The target is the protein component of ribonuclease P from Candidatus Yanofskybacteria: MALSKQYRLKKDREFKSVFKNGKAFEANFLFIRIKPNGLKVSRFGIAAPSKIFKKAAARNAVKRTVTEALMADMDRIMPGYDVVVGFRKPPVEGSLIKNELLGILKKTKLI

The starting design is a 70-residue minibinder: DDKLDLIYYFLWYFYAFAEKNGLKTKNANKLGDEFFDEAKEVAKKYSEKEAEKIFDKLANDAMKKLLKLN

The predicted pose of the binder on its target:
């Protein structure tokens, strides 16, 4: 499952702006960076680097898990933000990703 | 793109470093942009494994420059 195009960060400039100008929040194995965007929707970029996940299948699986969690709750997520979701270290289990993502979204008041 | 995700990982690492050290300044923004542009060129030339080593060096060099400027 992929995010619908309206909810995706696509351009290098958009990602750079979130890193430069966004506010950082870190959890156990995820981080997010959040920047107001002035739009009527929130947009998401997902980074699953090979430094953290050595196999391409693993990278695709964790991206899909994050995407599914975001889409399941998209109507509850506060609009108007550009968000980068990334991994700072591997999760102990892939099953922990959805709960940590929800936790950090609540902590940041996006949900 | 796998190489782009690596670039974002090291960009995050650089900005986290700047923030933790109170160096989130115009200089950090300039060095972050330079890192990104250089990393994109490296991504065109090198395998993912080789590029990772170069990104690591580029990010660490950017952090050293930031400390030197501030």

The site on the target combines an aromatic patch (F15, F19, F31) with a stretch from A47 to I52 that is mostly loop. Around them lie the basic residues K16, K20, R33, R59, K63 and R88 and the acidic D12 and E26. The binder lays its first helix across the patch and loop, while its second and third helices meet the edges. All structures and outcomes described here come from computation, not from experiment.

The first design makes the edits L6->F and E19->Q in helix 1, where L6 rests against target K51 and E19 forms a salt bridge with target R33. It comes out far behind in the prediction, and the starting sequence remains the working design. The binder can no longer be placed reliably on the target. Crowding at the loop or loss of the charge pair could be responsible.

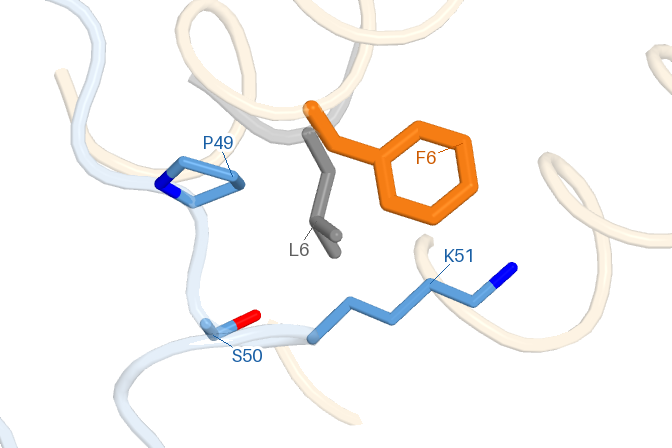
L6->F beside target P49, S50 and K51, with the old side chain in gray, the new one in orange and target residues in blue. These views use one predicted model apiece and draw its polar contacts as dashes; the description keeps to bonds found in a majority of the models.

K26->E reverses a charge in helix 2, at a position with no lasting contact with the target. The prediction is essentially unchanged, and the edit is not kept. The glutamate finds no partner either, despite the many basic residues at the site.

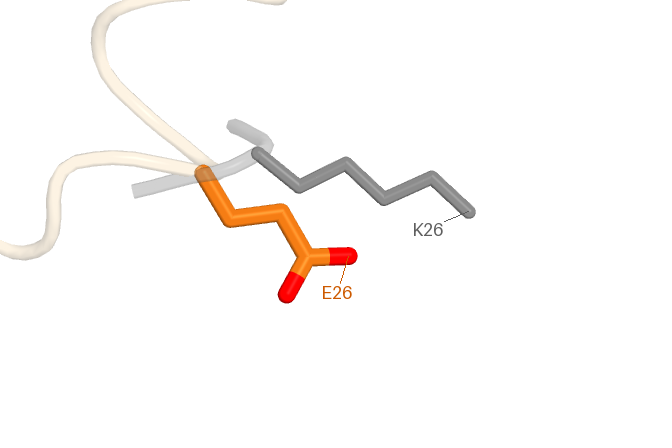
K26->E, with no target residue near enough to show.

L11->F and Y15->F alter neighboring turns of helix 1. Both original residues touch target F19, and Y15 also meets target K20. Predicted binding stays about level, so the working design stands. Binder F11 spreads across target K16, F19 and K20, while binder F15 keeps only K20. A gain at one position may offset a loss at the other.

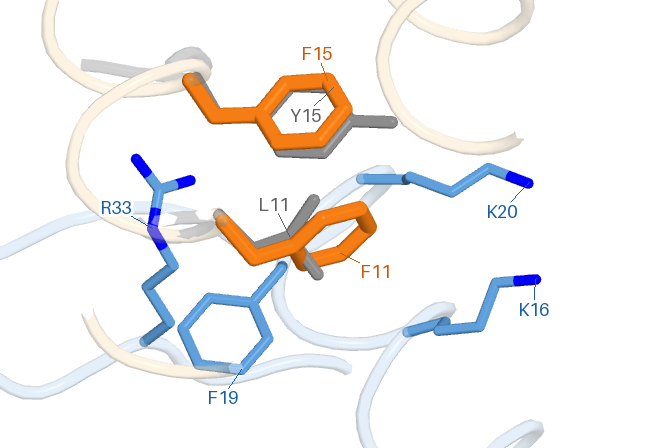
L11->F and Y15->F with target K16, F19, K20 and R33.

K68->R exchanges one basic residue for another near the end of helix 3, where the lysine does not engage the target. The edit is expected neither to help nor to hurt, and is set aside. Arginine likewise makes no steady contact.

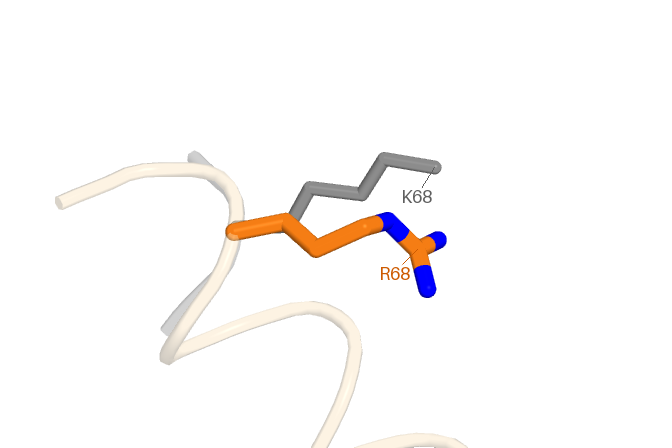
K68->R, with no target residue in drawing range.

The next design pairs D5->A with Y15->L. In helix 1, D5 lies against target A47, A48 and P49, hydrogen-bonds to the A48 backbone and forms a salt bridge with K63; Y15 covers target F19 and K20. This is a far poorer predicted binder and is dropped. No dependable bound arrangement emerges. Alanine can make neither of the aspartate's polar interactions, a plausible cause, although removing the tyrosine ring may also matter.

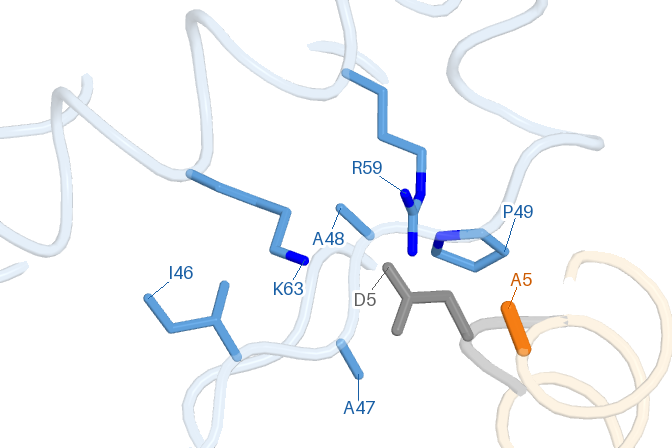
D5->A amid target I46, A47, A48, P49, R59 and K63.

Y9->F removes a hydroxyl from a helix 1 ring that touches target P49 and K51, while D56->E lengthens a helix 3 residue that has no steady partner. The pair comes out ahead in the prediction and becomes the working design. F9 retains those contacts and adds target I52, E56 grazes target K51, and binder W12 now touches and hydrogen-bonds to target E26. The less polar ring may settle better against the loop, but the effects of the two edits cannot be separated.

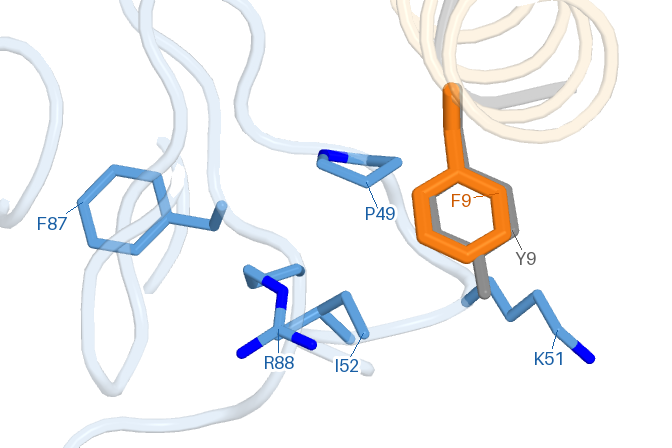
Y9->F among target P49, K51, I52, F87 and R88.

F10->N comes with D33->N. In helix 1, F10 leans on target K51; in helix 2, D33 forms salt bridges with target K16 and K20. The result is expected to be a much weaker binder, and neither edit is retained. N10 loses hold of the target, N33 only brushes the lysines, and binder E52 loses its bridge to K51, although binder D37 picks up target K16. Weakened support around K51, the missing charge at 33, or both could explain the fall.

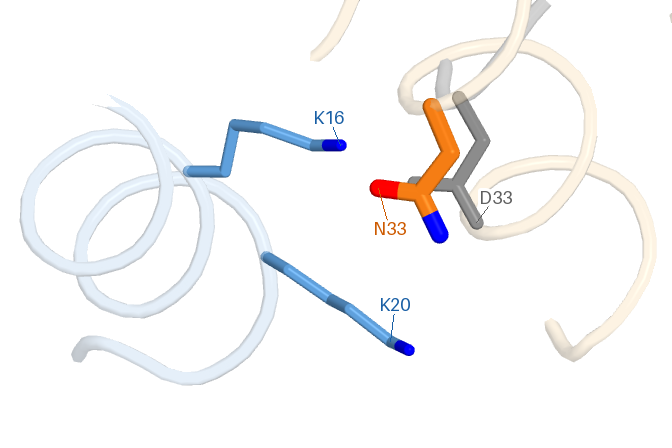
D33->N facing target K16 and K20.

L4->M changes a residue near the start of helix 1 that only just reaches target D12. This edit is expected to help, and it joins the working design. Methionine makes fuller contact with D12, probably because its longer, unbranched chain can follow a surface that leucine scarcely meets.

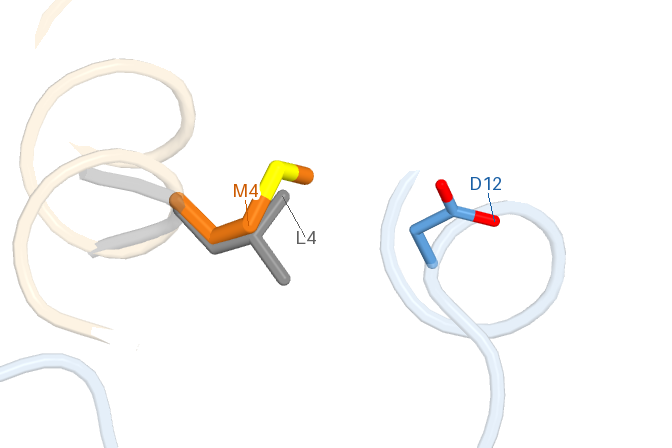
L4->M next to target D12.

D5->W and Y15->I replace the aspartate that bonds to target A48 and K63 and the tyrosine over target F19 and K20. The prediction puts this design far behind, and it is discarded. W5 lies against target F15, I46 and A47 without the hydrogen bond or salt bridge, and I15 touches only K20. Binder F9 and F10 also lose target I52 and K51, respectively. New nonpolar contact seems a poor substitute for a polar attachment to the loop, though I15 may share the blame.

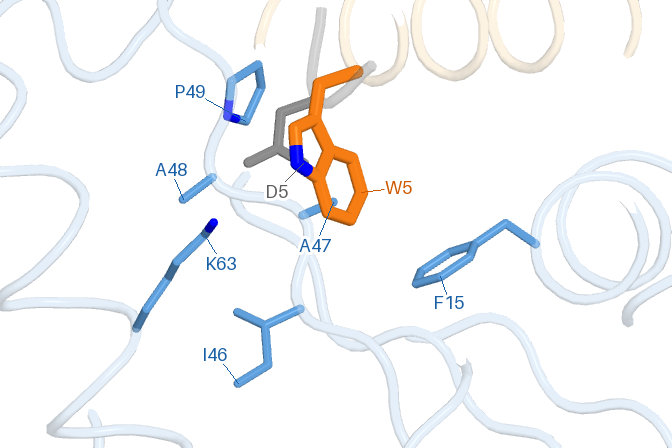
D5->W with target F15, I46, A47, A48, P49 and K63.

Another design combines W12->H and N29->K. W12, midway along helix 1, contacts target F19, E26, F31 and R88 and hydrogen-bonds to E26; N29, in helix 2, touches target K20. This is a better predicted binder, and both edits are carried forward. H12 gives up R88 but keeps the other partners and now hydrogen-bonds to both E26 and R33 of the target. K29 stays against K20 and adds a hydrogen bond to target N21. Histidine can donate and accept hydrogen bonds at once, which may suit a place between acidic and basic residues, but either edit could supply the gain.

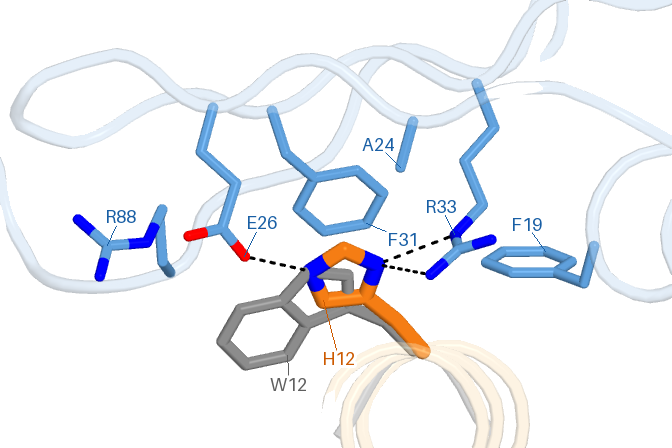
W12->H surrounded by target F19, A24, E26, F31, R33 and R88.

F9->Y restores the hydroxyl on the ring beside target P49, K51 and I52, and E52->V removes a helix 3 salt bridge to target K51. The prediction hardly moves, leaving the working design as it is. Y9 keeps the ring's contacts and adds target R88, while V52 has no steady partner. Either ring appears acceptable here and the bridge may be dispensable, unless opposing effects cancel.

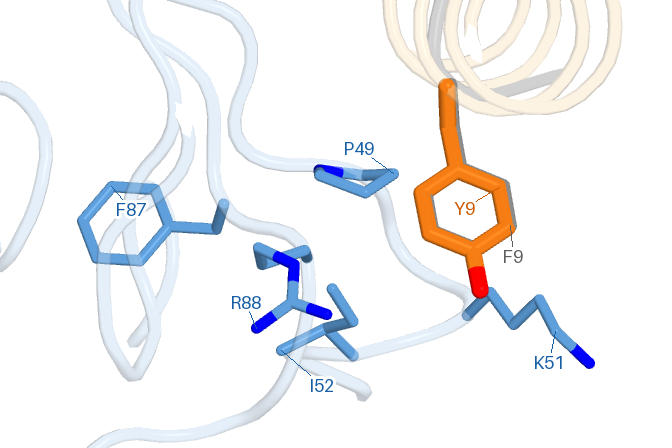
F9->Y among target P49, K51, I52, F87 and R88.

D5->R reverses the charge that pairs with target K63, while Y8->H shrinks a helix 1 ring resting on target F15, F19 and A47. Together they are expected to hurt, and are not adopted. R5 touches target F15, A47 and P49 and bonds to the backbone of I46 instead of A48, with no salt bridge. H8 loses A47, and binder K40 loses its bridge to target D12. A positive charge probably fits poorly near K63, and the smaller ring may add to the cost.

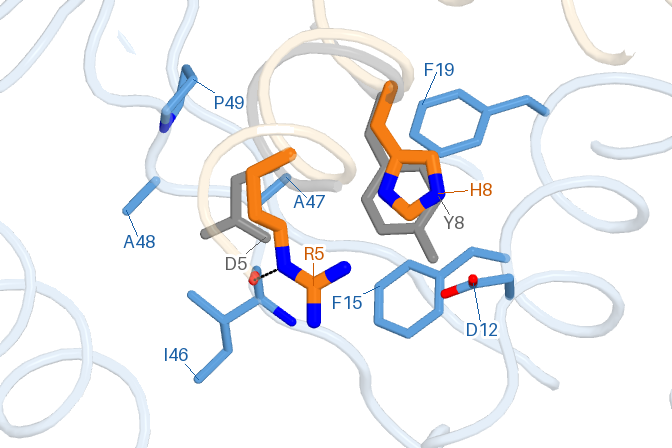
D5->R and Y8->H with target D12, F15, F19 and I46 through P49.

D33->S removes the helix 2 charge that pairs with target K16 and K20. This design is on a par with the working design in the prediction, so D33 stays. Serine hydrogen-bonds to K16, and binder D37 again forms a bridge to that lysine, perhaps compensating. The charge at 33 thus seems optional, which casts more suspicion on F10->N in the earlier pair, although serine is not asparagine.

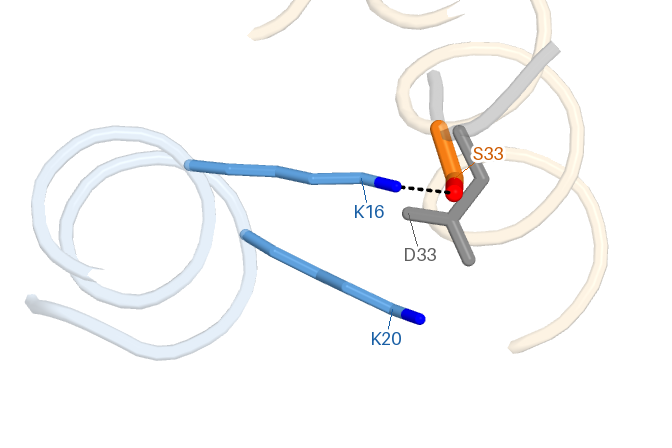
D33->S facing target K16 and K20.

H12->F and E48->H replace the histidine that bonds to target E26 and R33 and a helix 3 glutamate that bonds to target S50. A weaker binder is expected, and both edits are left out. F12 still touches target F19, E26 and F31 but makes no hydrogen bonds, whereas H48 preserves the bond to S50. This suggests that the polar ring at 12 matters, though the lost charge at 48 could contribute.

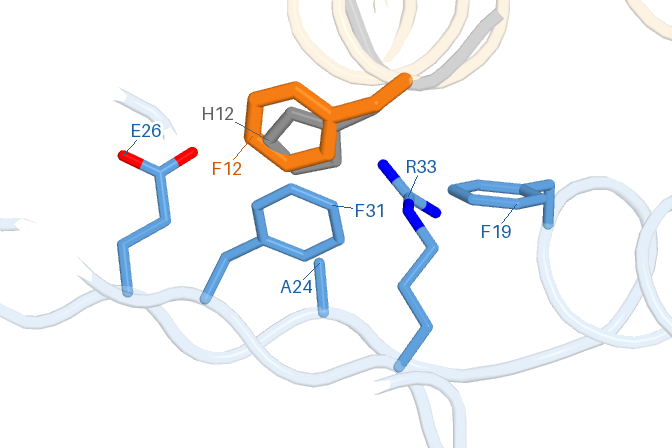
H12->F beside target F19, A24, E26, F31 and R33.

L6->K and A16->K put lysines into helix 1, where L6 contacts target K51 and A16 lightly touches target E26 and R33. Predicted binding is much the same, and the working design is retained. K6 shifts to target P49 and S50, hydrogen-bonding to the latter, as binder E48 loses its own bond to S50. Binder K16 forms a salt bridge with target E26 but sits near the positive R88. The gains and costs appear to balance.

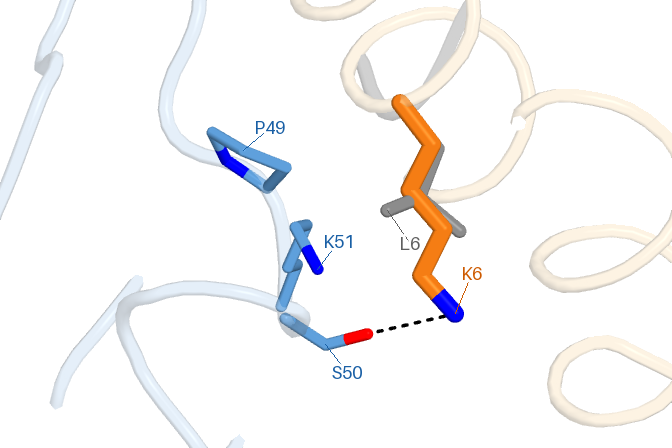
L6->K alongside target P49, S50 and K51.

K29->Q neutralizes the helix 2 residue that touches target K20 and hydrogen-bonds to target N21. It makes no appreciable difference to the prediction, and K29 remains. Glutamine keeps both interactions and adds a bond to the K20 backbone, so reach and hydrogen bonding probably matter more here than charge.

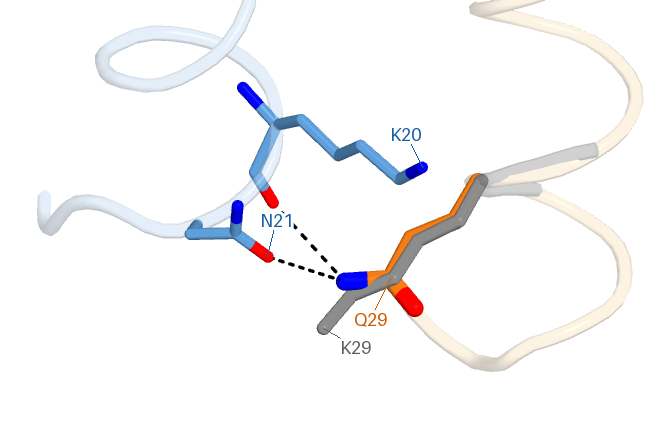
K29->Q near target K20 and N21.

The best design overall carries L4->M, Y9->F, W12->H, N29->K and D56->E. It has a confidently modelled interface and comes out far ahead of the start in the prediction. Its sequence is: DDKMDLIYFFLHYFYAFAEKNGLKTKNAKKLGDEFFDEAKEVAKKYSEKEAEKIFEKLANDAMKKLLKLN

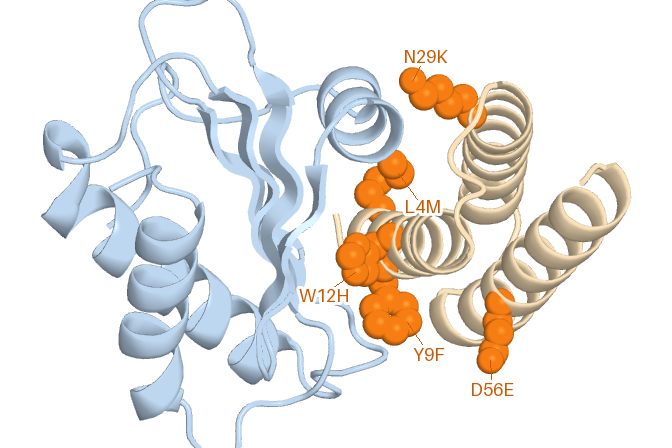
The final complex, with the target in pale blue, the binder in pale orange and the side chains changed from the start as orange spheres.

Against this target, the predictions favor an interface carried by the binder's first helix. They favor aspartate at position 5, matched to the target's A48 backbone and K63, and methionine at 4, reaching target D12. Aromatic rings at 8 and 15 cover the region around target F19, and rings at 9 and 10 lie along the loop at K51. At 12, histidine appears to suit the site by combining aromatic contact with hydrogen bonds to target E26 and R33. The edges are more tolerant: lysine or glutamine serves at binder position 29, and aspartate or serine at 33.

The predictions argue most consistently against replacing binder D5, since every design that does so falls behind, though each carries a second edit. They also disfavor, with the same caveat, losing the ring at 10 or 15 or the hydrogen bonding at 12, as well as combining phenylalanine at 6 with a neutral residue at 19. Single edits away from the site bring no predicted benefit, and added contacts offer little when they displace existing ones.